Scientist: The target is a (2Fe-2S) ferredoxin domain-containing protein from a Bacillota bacterium.

Target sequence: MSMKSIGELERIRREAAADIGLRVARSRATFVVHMGTDGLAAGARDVMVAILDELKRQGLTDCLVTQTDVTGLHARPPVVDLLIPGQASLTYTGVTPEDARRIVVRHLVGARAAAGQ

Starting nanobody, numbered sequentially: QVKLEESGGGSVQTGGSLRLTCAASGRSISTYAVGWFRQAPGKEREFVSGISRDGGITGYADSVKGRFTISRDNAKNTVDLQMNSLKPEDTAIYYCAAKDDRDLPIPDPDADYWGQGTQVTVSS

The predicted pose of the binder on its target:
Amino acid sequence: MSMKSIGELERIRREAAADIGLRVARSRATFVVHMGTDGLAAGARDVMVAILDELKRQGLTDCLVTQTDVTGLHARPPVVDLLIPGQASLTYTGVTPEDARRIVVRHLVGARAAAGQ
Amino acid sequence: QVKLEESGGGSVQTGGSLRLTCAASGRSISTYAVGWFRQAPGKEREFVSGISRDGGITGYADSVKGRFTISRDNAKNTVDLQMNSLKPEDTAIYYCAAKDDRDLPIPDPDADYWGQGTQVTVSS
Repeated sequence: MSMKSIGELERIRREAAADIGLRVARSRATFVVHMGTDGLAAGARDVMVAILDELKRQGLTDCLVTQTDVTGLHARPPVVDLLIPGQASLTYTGVTPEDARRIVVRHLVGARAAAGQ
Repeated sequence: QVKLEESGGGSVQTGGSLRLTCAASGRSISTYAVGWFRQAPGKEREFVSGISRDGGITGYADSVKGRFTISRDNAKNTVDLQMNSLKPEDTAIYYCAAKDDRDLPIPDPDADYWGQGTQVTVSS
């Protein structure tokens, strides 16, 4: 294996981290749906679809929806992380598709009224 | 009117566990979403964990996820917060709060009812 220099590896790592951080920081909110084996078995795909559909229905085009393969939380799936720049991250557990729509509405449709955060 | 009383606070060493209980009287807690909040000296009150009216959905602040577990027992009229792997940063007064909120378990600090608080102290 040809080894890159330490400086090259650090630059590559720094550039990748900056790109991810810029995308998240530019988003009004980021939803991370846990798509591990237990999440998928509990309906995590339907939850992701509900988030995307509700964002579309609300006309919210500045949000990011991603997934992770991580499993093993001591929590009932499906699990959704919510990242809003400037706020502490939240983790919802036991999320149904209807709950996912409510999460979108609660945090993003009424967010200005609660912005005293 | 519902009255909320917290119990289970105390002093533990880093890595220890405590179980907080929010007991309701006067009215059934089953009609409320319930949250735990905490306030350390010199800091604003912050959300810790919440649970929906039927217990179907829970929420956690990132700083406590994986360590704290919220549960409710409507027959006992209680909501518990199991706190494991405690850190000095968890030192605070913990408050139970209730709101008639059918949507989500994450209220901001405008809840309808508040307990008096219970002190949790985690030493090194």

Colleague: All structures and outcomes here are computed predictions, untested by experiment.

Scientist: In the nanobody's CDR2, Ile57 packs against the target's Tyr92 and Asp99. What does Ile57 to Tyr do?

Colleague: It brings a large predicted loss, with no reliable binding pose. The ring may be too bulky for this spot. We keep the starting design.

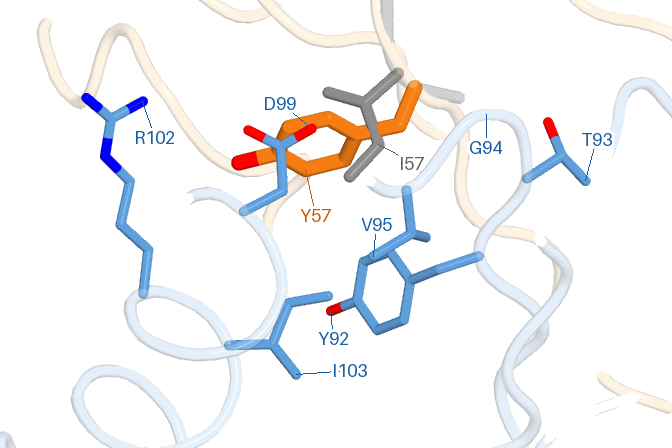
Ile57 to Tyr near target Tyr92, Val95 and Asp99, with the old side chain gray, the new one orange and target residues blue. Only one of the repeated predictions is pictured each time, with dashes for its possible hydrogen bonds; the text goes by what most predictions agree on, which may be fewer bonds.

Scientist: What about Ile57 to Leu, together with Pro107 to Ile in CDR3, where the proline grazes target Arg106?

Colleague: The modelled interface improves greatly, making this the current lead. Leu57 keeps both contacts and adds target Val95, while Ile107 brushes target Leu90, Tyr92 and His107. Better hydrophobic packing is plausible, but neither edit can be credited alone.

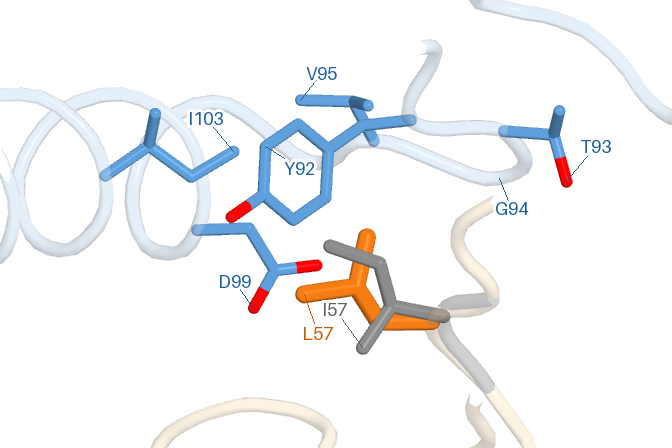
Ile57 to Leu near target Tyr92, Val95 and Asp99.

Scientist: CDR2's Gly59 lightly touches target Thr91 and Tyr92. And Gly59 to Asp?

Colleague: Predicted affinity decreases sharply, and no dependable pose emerges. The neighbouring binder residues 58 and 60 pair backbone to backbone with a target strand, probably leaving little room for a charged side chain between them.

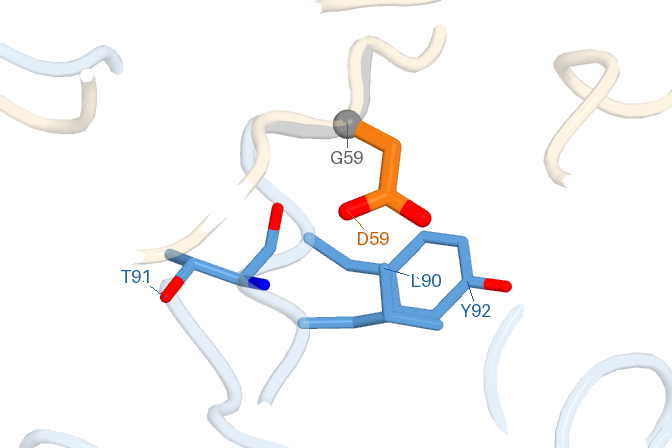
Gly59 to Asp, overlaid on the earlier design's pose, with target Leu90, Thr91 and Tyr92.

Scientist: Binder Leu57 rests on target Tyr92, Val95 and Asp99. How does Leu57 to Lys fare?

Colleague: That is a large predicted loss. Lysine forms a salt bridge with Asp99 but gives up Tyr92 and Val95, and other contacts shift. The charge pair apparently cannot replace the hydrophobic packing, so leucine stays.

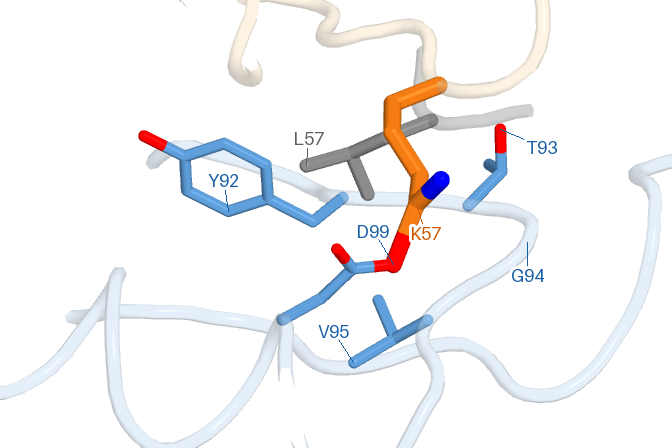
Leu57 to Lys near target Tyr92, Val95 and Asp99.

Scientist: CDR2's Thr58 hydrogen-bonds to target Thr93, both backbone to backbone and through a second bond. What happens with Thr58 to Ala?

Colleague: Predicted affinity increases, and this becomes the current lead. The backbone pairing survives, while the second bond goes, as does one from binder Gly55 to target Arg76. The contacts don't explain the gain, but threonine's hydroxyl seems dispensable.

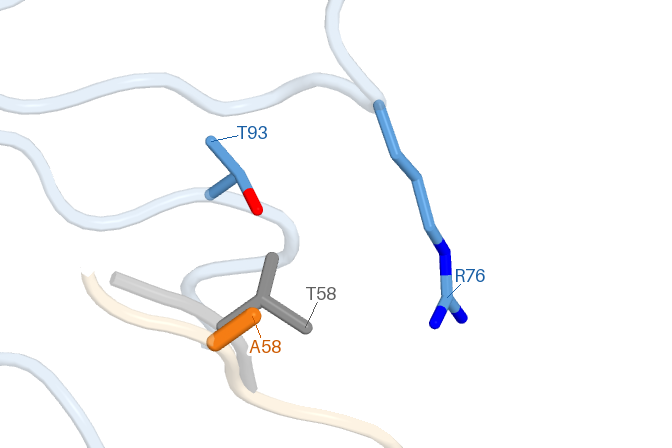
Thr58 to Ala with target Arg76 and Thr93.

Scientist: CDR2's Gly56 has a backbone hydrogen bond to target Arg76, and Ala58 pairs with target Thr93. Suppose we combine Gly56 to Asp with Ala58 to Thr?

Colleague: The modelled interface deteriorates markedly, so neither is kept. Asp56 retains the backbone bond without gaining a salt bridge, and Thr58 recovers its second bond. Undoing the alanine edit probably costs something, and an unpaired charge may add to that.

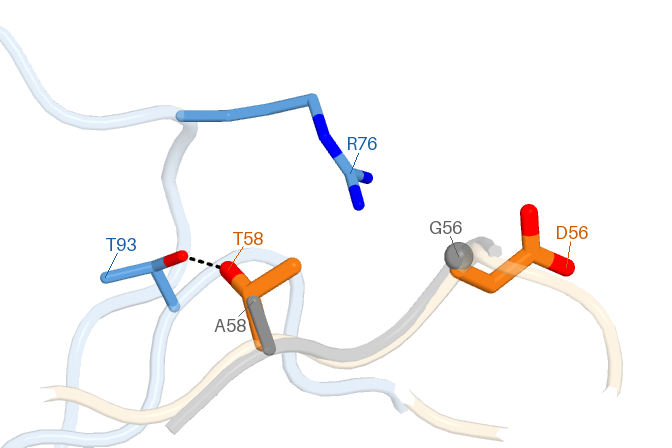
Gly56 to Asp and Ala58 to Thr with target Arg76 and Thr93.

Scientist: Binder Gly55 just grazes target Arg76, beside Gly56's bond to it. What about Gly55 to Phe with Gly56 to Tyr?

Colleague: A large predicted loss follows. Phe55 finds no stable contact, and Tyr56 trades the hydrogen bond for packing on Arg76. Two rings replacing flexible glycines may distort the loop.

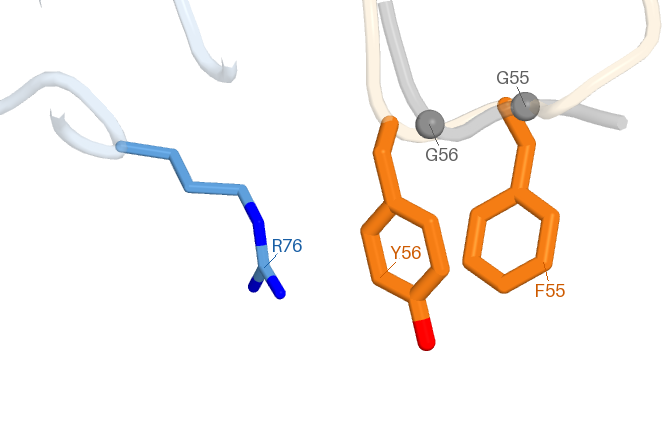
Gly55 to Phe and Gly56 to Tyr with target Arg76.

Scientist: Take Gly55 to Pro, at that same light contact, plus Leu57 to Met, where leucine covers target Tyr92, Val95 and Asp99.

Colleague: Predicted affinity decreases. Pro55 still only skims Arg76, while Met57 keeps leucine's partners and reaches target Ile103. Proline's rigidity or methionine's flexibility could be responsible, and the current lead stands.

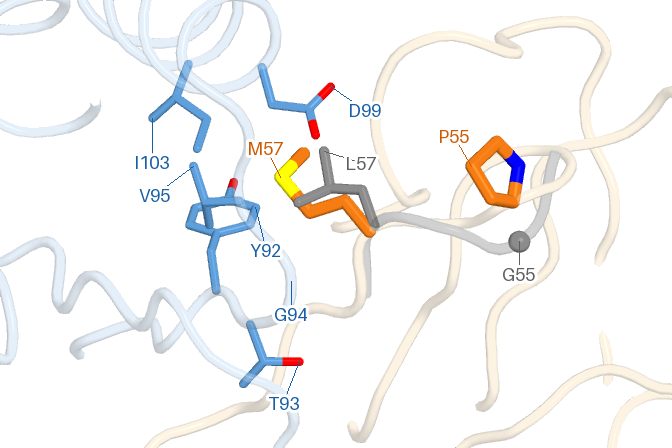
Gly55 to Pro and Leu57 to Met, with target Tyr92, Val95, Asp99 and Ile103.

Scientist: And Gly56 to Val alone, at the backbone bond to target Arg76?

Colleague: Predicted affinity is essentially unchanged. Valine loses the bond but packs against target Arg76 and Gly94, perhaps an even trade. Glycine is therefore not essential here, though we keep it.

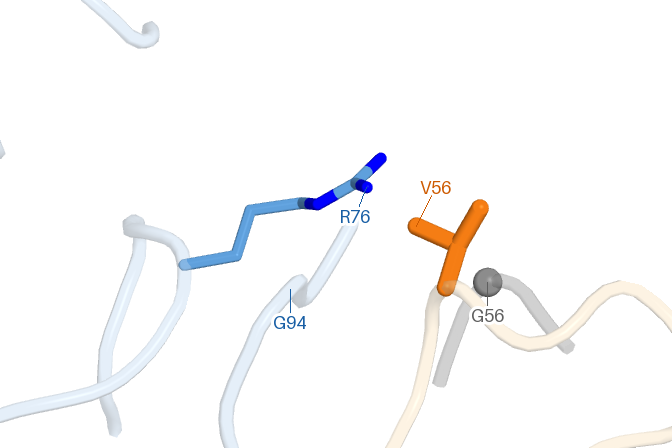
Gly56 to Val with target Arg76 and Gly94.

Scientist: The binder's Arg102, in CDR3, lies close to the target's Arg106. What does Arg102 to Gly do?

Colleague: It gives a predicted gain and becomes the current lead. Glycine makes no lasting target contact, so the benefit likely comes from removing repulsion between two positive charges.

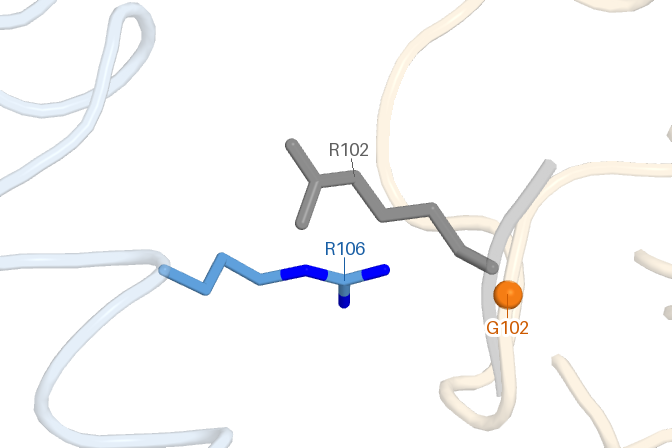
Binder Arg102 to Gly with target Arg106.

Scientist: Back at binder Gly55, which hardly touches target Arg76, what about Gly55 to Asn?

Colleague: The modelled interface holds about level, and the edit is not adopted. Asn55 makes the same faint contact. Binder Gly56 loses its bond to Arg76 while binder Pro105 settles against target Tyr92, possibly offsetting it.

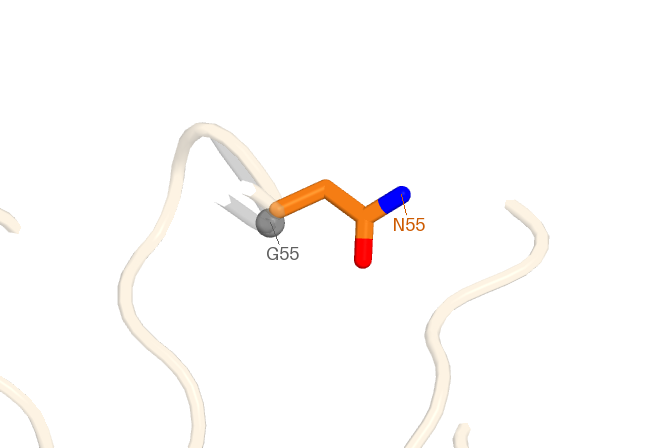
Gly55 to Asn, with no target residue close enough to be drawn.

Scientist: In CDR3, Asp103 forms a salt bridge with target Arg102, and Leu104 packs on target Arg102 and Arg106. How about Asp103 to Ser with Leu104 to Gln?

Colleague: Together they give a predicted loss. Ser103 lacks the salt bridge and scarcely reaches Arg102, and Gln104 packs only on Arg106. Both loosen the hold on this helix, so either could be the cause.

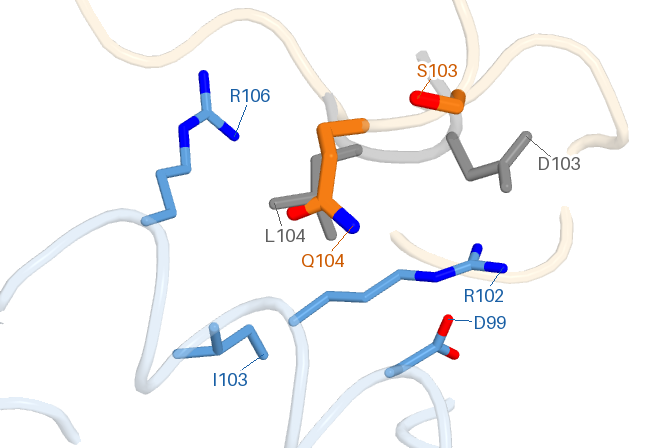
Asp103 to Ser and Leu104 to Gln near target Arg102 and Arg106.

Scientist: Then Leu104 to Val by itself, against those same two arginines?

Colleague: The modelled interface deteriorates. Valine keeps target Arg102 but loses Arg106, which also loses its hydrogen bond to binder Pro105 and its packing with binder Ile107. Leucine's longer hydrophobic side chain probably spans the stems of both arginines and steadies the loop.

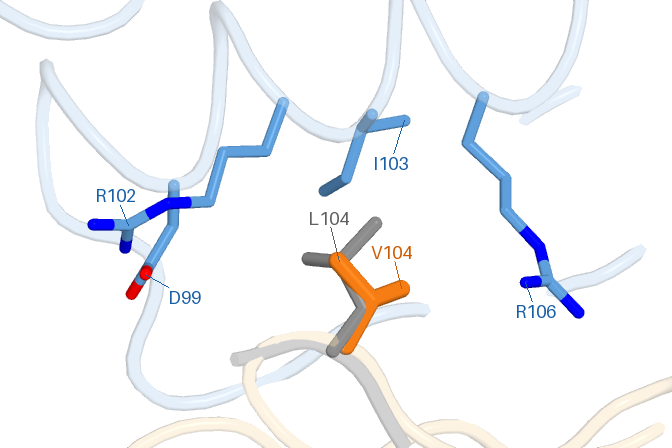
Leu104 to Val near target Arg102 and Arg106.

Scientist: In the current lead, binder Ile107 lies against target Arg106 and Arg112. What comes of Ile107 to Phe?

Colleague: Predicted affinity decreases. The ring keeps Arg106 and adds target Leu90 and His107, but leaves Arg112, and binder Pro105 again loses its bond to Arg106. The extra bulk may displace the loop.

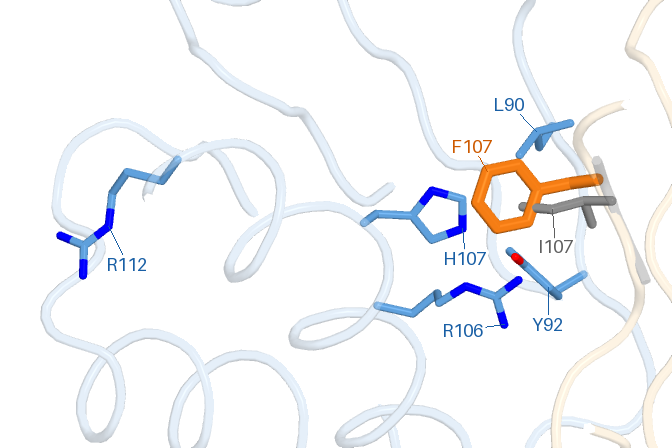
Ile107 to Phe near target Leu90, Arg106, His107 and Arg112.

Scientist: Binder Ala58 pairs with target Thr93, and binder Asp103 bridges to target Arg102. What about Ala58 to Thr with Asp103 to Asn?

Colleague: This variant is a predicted loss. Thr58's second bond returns, along with binder Gly55's bond to target Arg76. Asn103 still packs on Arg102, without the salt bridge. The missing charge may matter, but so may the threonine, which fared worse than alanine earlier.

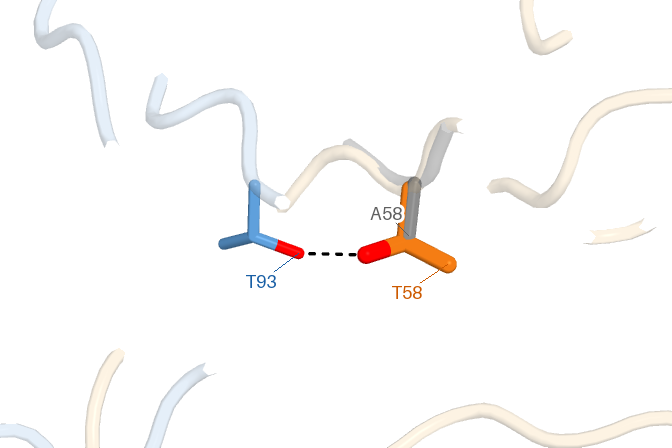
Ala58 to Thr with target Thr93.

Scientist: Which design comes out best overall?

Colleague: The one carrying Ile57 to Leu, Thr58 to Ala, Arg102 to Gly and Pro107 to Ile. It is a large predicted gain over the start, with a confidently modelled interface.

Final sequence: QVKLEESGGGSVQTGGSLRLTCAASGRSISTYAVGWFRQAPGKEREFVSGISRDGGLAGYADSVKGRFTISRDNAKNTVDLQMNSLKPEDTAIYYCAAKDDGDLPIIDPDADYWGQGTQVTVSS

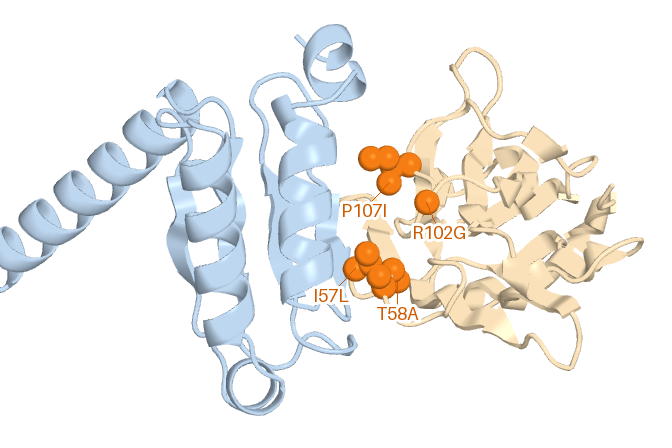
The whole final complex, with the target pale blue, the binder pale orange and side chains differing from the start as orange spheres.

Scientist: So what does this target want from a binder?

Colleague: The predictions favor backbone pairing of binder Ala58, Tyr60 and Asp62 with target Thr93, Thr91 and Ser89, with alanine preferred to threonine at 58 and glycine retained at 59. Binder Leu57 supplies medium-sized aliphatic packing against target Tyr92, Val95 and Asp99. In the framework, Phe47 rests on target Leu90 and Lys65 bridges to target Asp81, though neither was varied.

On the target's arginine-rich face, they favor aliphatic and acidic CDR3 side chains. Leu104 packs on Arg102 and Arg106, Ile107 on Arg106 and Arg112, and Pro105's backbone bonds to Arg106. Binder Asp103 and Asp108 form salt bridges with target Arg102 and Arg112, respectively.

They argue against arginine at binder position 102, tyrosine or lysine at 57, aspartate at 59, paired aromatics at 55 and 56, a shorter side chain at 104 and a bulky ring at 107.